Target, polyglycerol phosphate synthase from Comamonas (possibly one domain): MGLNREVYALTSDEKGEFLPVKKPSAVHLAWGDTSGLPDKLMLVVAESWGKSKDEKIVSHEISSLVQSKNISNLKIGNVSSGGATIYGEFRELCGIVPTKLKFRKVNKEDLIGCLPNDLMANGYKTVSLHGAHGTMYDRMTWYPLVGIQKMLFKENLPFDKTKECYSFPGYCDRYLFEHALHELKSVPKVLLYWMSLNSHTPYDKRDISFYDEAICKNGLGENYSEQLCVYHQLHYQFFKELEKMTHDPALKGMEVIVVGDHAPIFNDEESREKFEKNQVSSISFSVK

Starting design, a 63-residue minibinder: MSLQDELVEEFVIMFKELKKEIDPKDEDKQLKKYARKFVSEATPIDNFEEFLKEVVKKAKERL

Computed backbone of the complex, before any changes:
Amino acid sequence: MGLNREVYALTSDEKGEFLPVKKPSAVHLAWGDTSGLPDKLMLVVAESWGKSKDEKIVSHEISSLVQSKNISNLKIGNVSSGGATIYGEFRELCGIVPTKLKFRKVNKEDLIGCLPNDLMANGYKTVSLHGAHGTMYDRMTWYPLVGIQKMLFKENLPFDKTKECYSFPGYCDRYLFEHALHELKSVPKVLLYWMSLNSHTPYDKRDISFYDEAICKNGLGENYSEQLCVYHQLHYQFFKELEKMTHDPALKGMEVIVVGDHAPIFNDEESREKFEKNQVSSISFSVK
Amino acid sequence: MSLQDELVEEFVIMFKELKKEIDPKDEDKQLKKYARKFVSEATPIDNFEEFLKEVVKKAKERL
């Protein structure tokens, strides 16, 4: 290998701390003009939610939303991606890409134009939710700079060892829906930004409450690894719980974006080849 | 500074704080879990496991 991949990825465009994205984000496509948005907004950056080349598994994965009588204007799409989780967050929150990984001393002027800052200027309360420690990539430091007023991380969520993920030391997403709903109901105008957690490698079957082999058999057919199936089950579970949450009448009119951060990591080539390398899935809808 | 060197530096800084809350007997297991998450949040998919092993090795040398 001539060039180190990480050096090559950084050195080709490194000029400062951030550069604008070259292709529109899911937030830009759906909420590019913030002046007309409804009172309640939910943005989910879904951990490892890649763009599958197989539309059949995608259909099953999001079936709870597709079949829901409680949502409208369901749009299924994709956006360009580059890098991993943290790059997906900056892409969606701010339309930018970082050139360095040191966020303790970011220039806040580079972040003033981010979605949460814009919404805060228009009277929204802005809340973030992430099941892991906020010290990861200095999120506790830079989230306020993008305009997050209230941050919920593992450190300040109620301690409950039974709600921790098997795959990673943090609170699993299925246990965070009650907190998401609480914050969305707390004031009339609110943005909830949720960086999800447990659909992350290694994909752990124990983080799934209702494993349904039929999703994988019907959606993937034959010849799939257990890891690929667990991966799709984790996303299915998130969408099922999300649909269930939309039944709260306080959420009527809420607009939701769910967008992947990057393609999933798998040890086997067969699983990796099932996903687009430079795209992630996106979905948007309104709650009835 | 290379991406690998940058990740090791930032991970060590972060993990020194986190390990204060980790049972010493679980420290190695937790280090590997946190490193996996940390590296996956910043690195391309290809060669991930090999890259992660190097980051863990270098981080342990500094911890």

The binder's first helix lies along target Leu101, Arg104 and the loop from His133 to Asp138. Its second helix meets that same loop, along with target Thr85, Phe168 and His200. All structures here are predicted, and every effect comes from comparing computed interfaces, not from measurement. Mutations are always in the binder, and each trial modifies the incumbent, the best design so far.

## Trial 1

Problem. Tyr34 hydrogen-bonds to target His133, Lys37 forms a salt bridge with target Glu47, and both lie against target Met136 and Phe168. What do Tyr34Lys and Lys37Ser do?

Solution. Computed binding goes down sharply, and no reliable pose emerges. Removing an aromatic ring and a long side chain together probably leaves this nonpolar patch poorly covered.

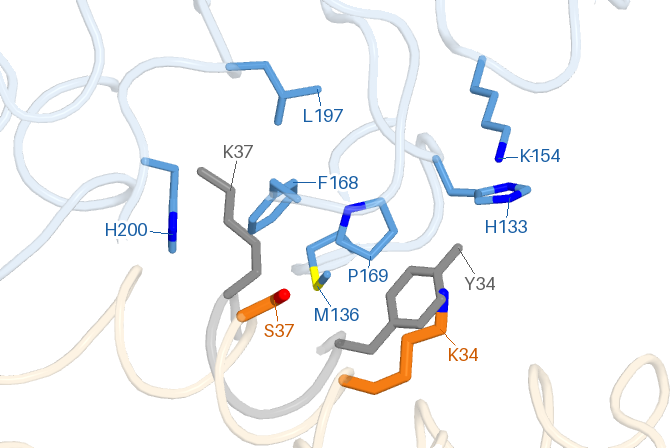
Tyr34Lys and Lys37Ser near target His133, Met136 and Phe168, with old side chains gray, new ones orange and target residues blue. Here and below, any dashes link polar atoms that lie close in one sampled model; a bond that most other predictions lack is treated as absent in the text.

## Trial 2

Problem. Arg36 touches target Pro202, while Phe38 rests on target Met136 and Tyr137. How does Arg36His with Phe38Tyr fare?

Solution. It ranks worse. His36 adds target Phe168 and Thr201, and Tyr38 keeps the old contacts, but Glu41 loses its backbone hydrogen bond to target Ile86. That loss may matter, though neither mutation is isolated.

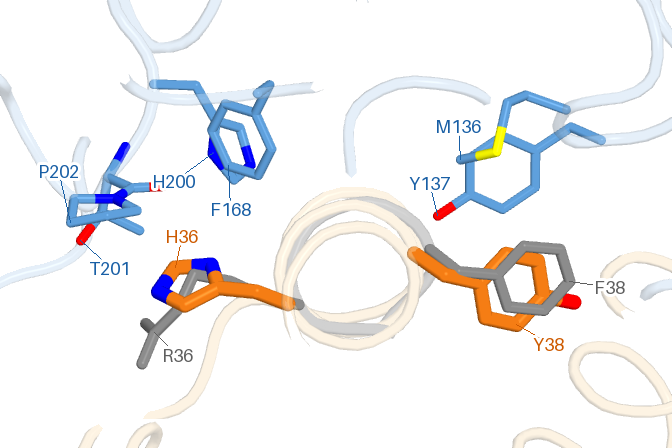
Arg36His and Phe38Tyr with target Met136, Tyr137 and Pro202.

## Trial 3

Problem. Val39, in the second helix, has no consistent target contact. Does Val39Leu matter?

Solution. The variant scores below the incumbent, and its placement becomes uncertain. Contacts do not explain this; leucine might disturb the binder's own packing.

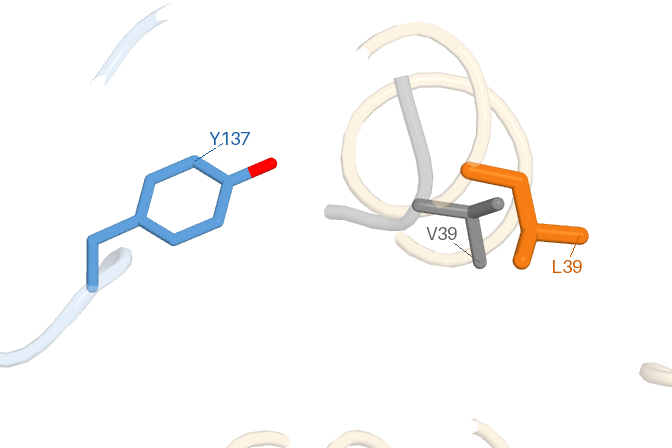
Val39Leu with target Tyr137.

## Trial 4

Problem. Met14 touches target Thr135 and Met136, Ala42 touches target Leu101 and Tyr137, and Lys37 has its salt bridge. What follows from Met14Ala, Lys37Leu and Ala42Gly?

Solution. The modelled interface improves, and all three are carried forward. Ala14 only grazes target Thr135, Leu37 nestles among target Met136, Phe168, Pro169 and Leu197, and the Gly42 backbone hydrogen-bonds to target Tyr137. Leucine plausibly suits that nonpolar patch, and glycine may allow a closer approach, but the credit cannot be divided.

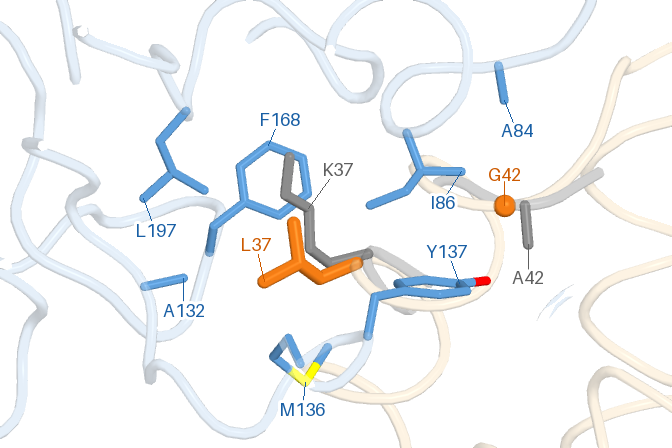
Lys37Leu and Ala42Gly with target Met136, Tyr137, Phe168 and Leu197.

## Trial 5

Problem. Glu10 pairs with target Arg104, close to the like-charged target Asp138. Val12 has no regular partner, and Lys33 touches target Pro169. What about Glu10Asp, Val12Leu and Lys33Gly?

Solution. The design ranks far worse and has no trustworthy pose. Aspartate may fall short of the arginine, and glycine may weaken the second helix.

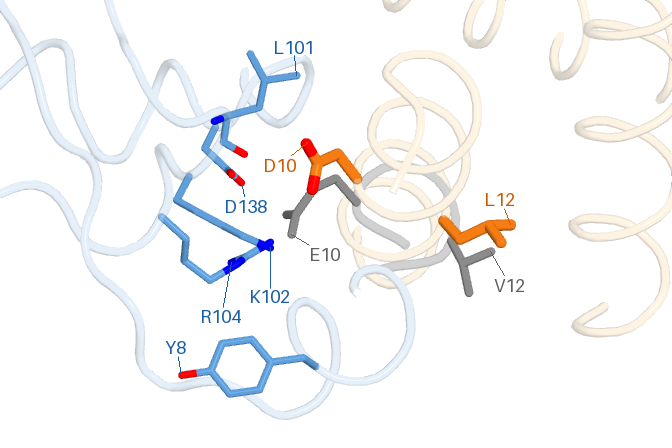
Glu10Asp and Val12Leu with target Lys102, Arg104 and Asp138.

## Trial 6

Problem. Glu10 lies between attraction to target Arg104 and repulsion from target Asp138. What does the neutral Glu10Asn do?

Solution. Computed binding drops steeply. Asn10 merely brushes target Leu101 and Lys102, the binder shifts, and Glu41 loses its backbone bonds to target Thr85 and Ile86. The salt bridge appears to anchor the pose, outweighing any repulsion.

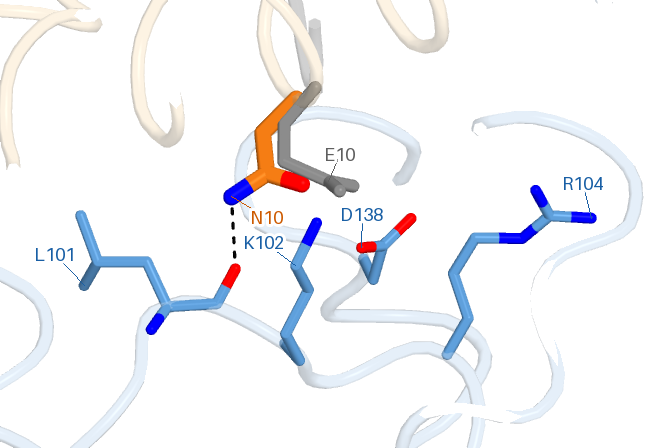
Glu10Asn with target Leu101, Lys102, Arg104 and Asp138.

## Trial 7

Problem. Leu7 rests on target Leu101, Glu10 pairs with target Arg104, and Lys20 makes no lasting contact. How do Leu7Phe, Glu10Asp and Lys20Glu compare?

Solution. The modelled interface deteriorates. The binder moves, Asp10 pairs with target Lys102 instead, Phe7 makes only glancing contact, and Glu6 lets go of target Leu101. Glutamate's reach may matter as well as its charge, although the phenylalanine could also be responsible.

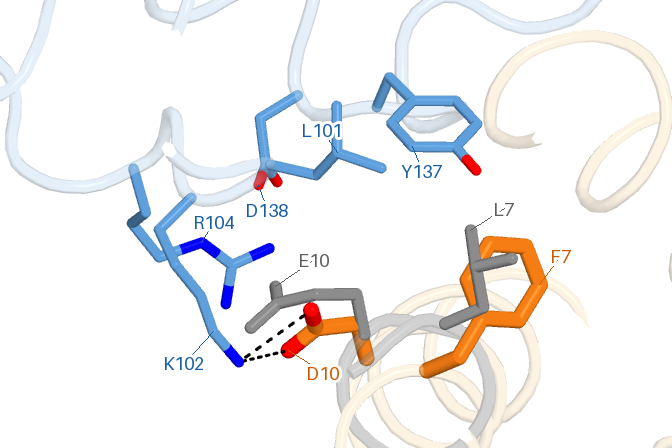
Leu7Phe and Glu10Asp with target Leu101, Lys102 and Arg104.

## Trial 8

Problem. Ile13 leans on target Arg104, Lys20 remains unpartnered, and Tyr34 covers target Met136 and Pro169. What do Ile13Glu, Lys20Glu and Tyr34Leu bring?

Solution. The variant scores far below the incumbent, with no dependable pose. A glutamate near an arginine evidently guarantees nothing. Losing the ring at 34 is a feature shared with trial 1, making it a suspect.

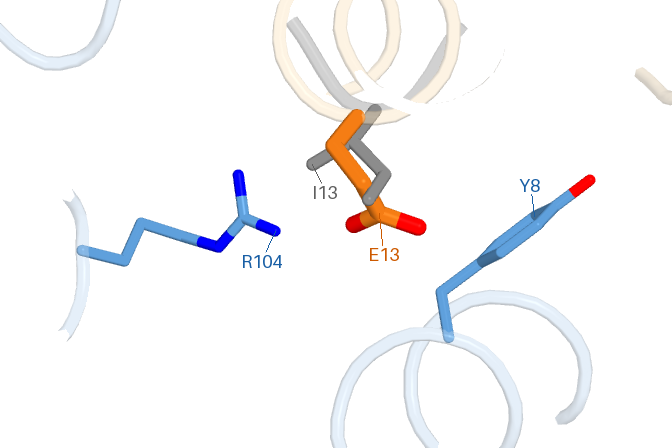
Ile13Glu, overlaid on the earlier design's pose, with target Tyr8 and Arg104.

## Trial 9

Problem. Lys29 has no stable target contact. Glu41 forms a salt bridge with target Arg139 and backbone bonds with target Thr85 and Ile86. What happens with Lys29Glu and Glu41Gln?

Solution. Computed binding goes up, and both mutations join the incumbent. Gln41 keeps the backbone bonds and now hydrogen-bonds to target Arg139, while Glu29 stays out of contact. A neutral amide may be cheaper to bury than a carboxylate, though the charge reversal at 29 could contribute.

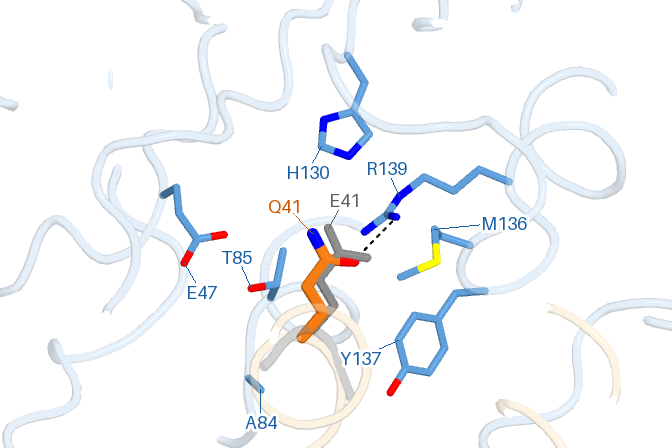
Glu41Gln with target Thr85, Tyr137 and Arg139.

## Trial 10

Problem. Leu37 sits against target Met136, Phe168 and Leu197, and Ser40 hydrogen-bonds to target His200. Where do Leu37Met and Ser40Asn lead?

Solution. The result ranks much worse. In a displaced pose, Met37 leaves target Met136 and Leu197, Asn40 only skims target Ala84, and Gln41 loses its backbone bonds. Either change may upset a close fit along the second helix.

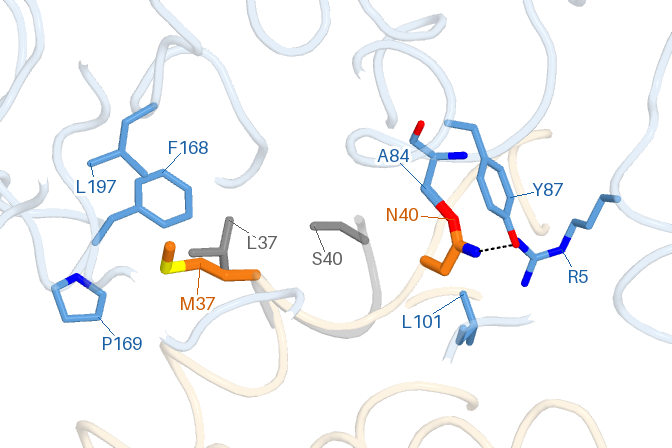
Leu37Met and Ser40Asn, with the old binder overlaid on the new pose, near target Ala84, Phe168 and Leu197.

## Trial 11

Problem. Tyr34 covers target Met136 and Pro169. In the loop after the second helix, Pro44 touches target Gly83 and Asp46 grazes target Arg272. What do Tyr34Trp, Pro44Phe and Asp46Glu do?

Solution. Computed binding is essentially unchanged, so the incumbent stays. Trp34 adds target His133, Phe44 spreads across target Ala84, His262, Ala263 and Ile265, and Glu46 pairs with target Lys277. The extra contacts bring no net gain, perhaps because of offsetting costs, but another aromatic seems tolerable at 34.

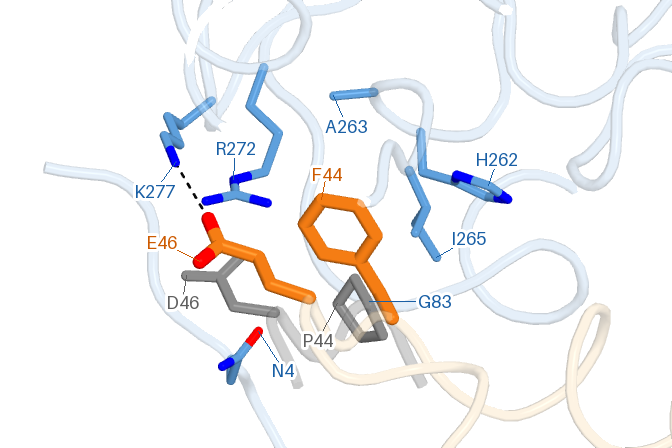
Pro44Phe and Asp46Glu with target His262, Ile265, Arg272 and Lys277.

## Trial 12

Problem. Pro44 still touches only target Gly83. What is the effect of Pro44Val alone?

Solution. It scores above the incumbent and is kept. Val44 settles against target Ala84, His262 and Ile265, so a compact hydrophobic group probably fills space that proline leaves open. Phenylalanine also reaches this patch, but its companion mutations prevent a clean comparison.

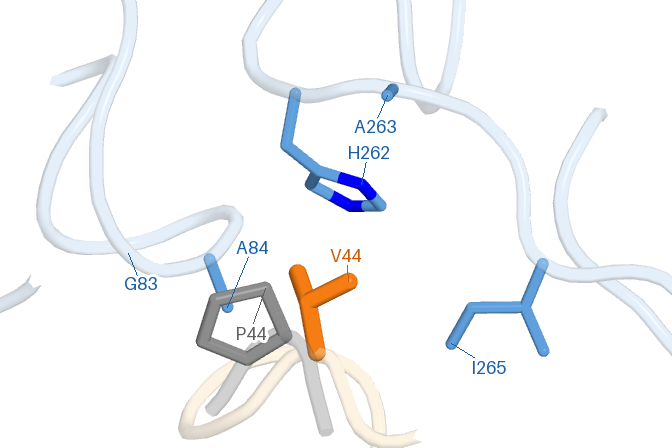
Pro44Val with target Gly83, Ala84, His262 and Ile265.

## Trial 13

Problem. Glu17 touches target Thr135, Arg36 now lacks a regular partner, and Ser40 rests on target His200. How do Glu17Leu, Arg36Leu and Ser40Asn fare?

Solution. Computed binding goes down. Yet Leu17 keeps its contact, Leu36 reaches target Phe168 and Pro202, and Asn40 hydrogen-bonds to target His200 and Thr201. These contacts leave the decline unexplained, though Ser40Asn also appears in trial 10.

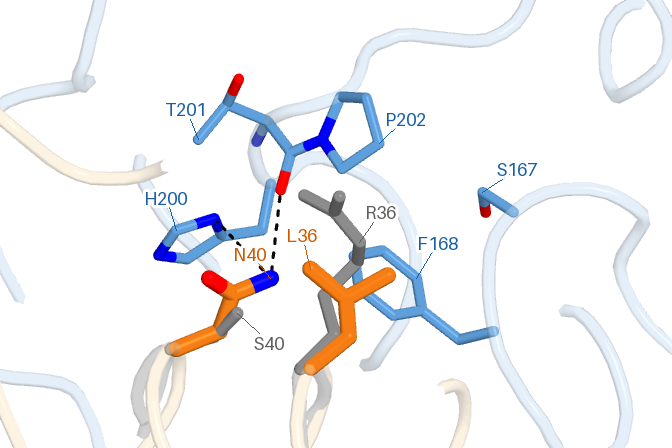
Arg36Leu and Ser40Asn with target Phe168, His200, Thr201 and Pro202.

## Trial 14

Problem. Glu17 lies on target Thr135, and Phe38 on target Met136 and Tyr137. What comes of Glu17Asp and Phe38Asn?

Solution. The modelled interface deteriorates severely, leaving no credible pose. The likelier cause is the small polar asparagine, which cannot replace a ring's nonpolar packing, but Glu17Asp may share the blame.

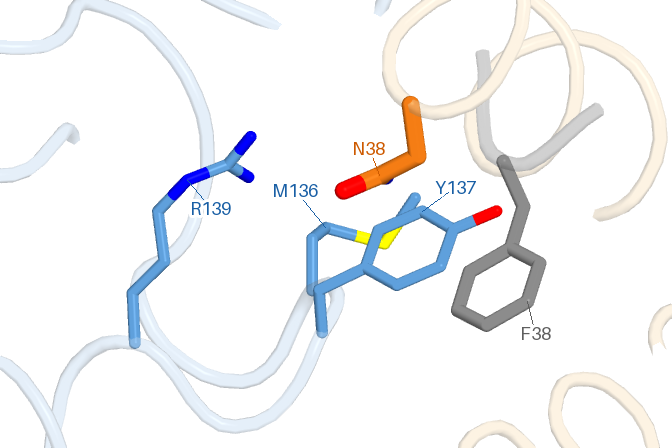
Phe38Asn, overlaid on the earlier design's pose, with target Met136, Tyr137 and Arg139.

## Trial 15

Problem. Glu21 brushes target His133, and the Gly42 backbone bonds to target Tyr137. What do Glu21Asn and Gly42Leu do?

Solution. The pair ranks far below the incumbent. Asn21 has no steady partner, Leu42 only grazes target Ala84, and the bond to target Tyr137 disappears. Binder Glu6 also loses its hold on target Lys100 and Leu101. Leucine is probably too bulky where alanine and glycine fit.

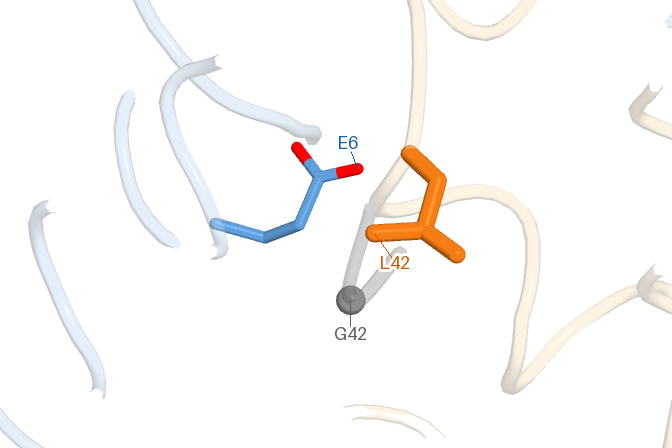
Glu21Asn's companion mutation Gly42Leu, with the old binder overlaid on the new pose and target Glu6 drawn.

## The final design

The best design is the one from trial 12, carrying Met14Ala, Lys29Glu, Lys37Leu, Glu41Gln, Ala42Gly and Pro44Val. It ranks far better than the start, and its interface is predicted with confidence.

Final sequence: MSLQDELVEEFVIAFKELKKEIDPKDEDEQLKKYARLFVSQGTVIDNFEEFLKEVVKKAKERL

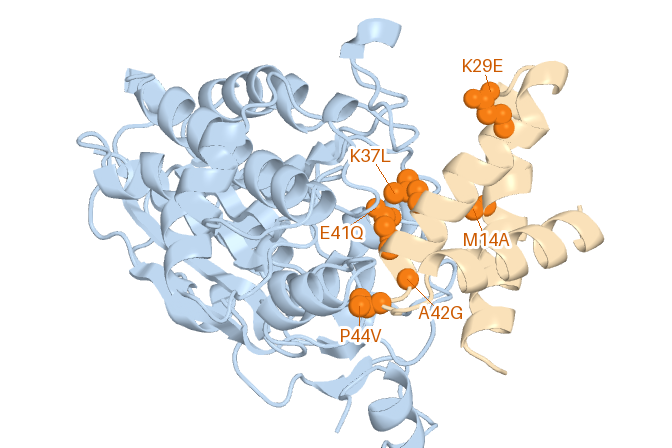
The whole final complex, with the target pale blue, the binder pale orange and side chains that differ from the start as orange spheres.

## What this target wants

On the binder's first helix, the predictions favor a long acidic side chain, Glu10, reaching target Arg104, with Glu6 and Leu7 against target Leu101. On the second, they favor aromatics at 34 and 38 and leucine at 37, covering target Met136, Tyr137, Phe168 and Pro169. Small residues suit 40 and 42, flanking a Gln41 that bonds to target Arg139 and to the backbone of target Thr85 and Ile86. In the loop, they favor valine at 44, against target Ala84, His262 and Ile265.

The predictions argue against Asn10 and Leu39, each tested alone. Evidence from combined mutations also discourages Asp10, losing the ring at 34 or 38, Asn40 and bulk at 42. Additional contacts do not by themselves raise predicted binding.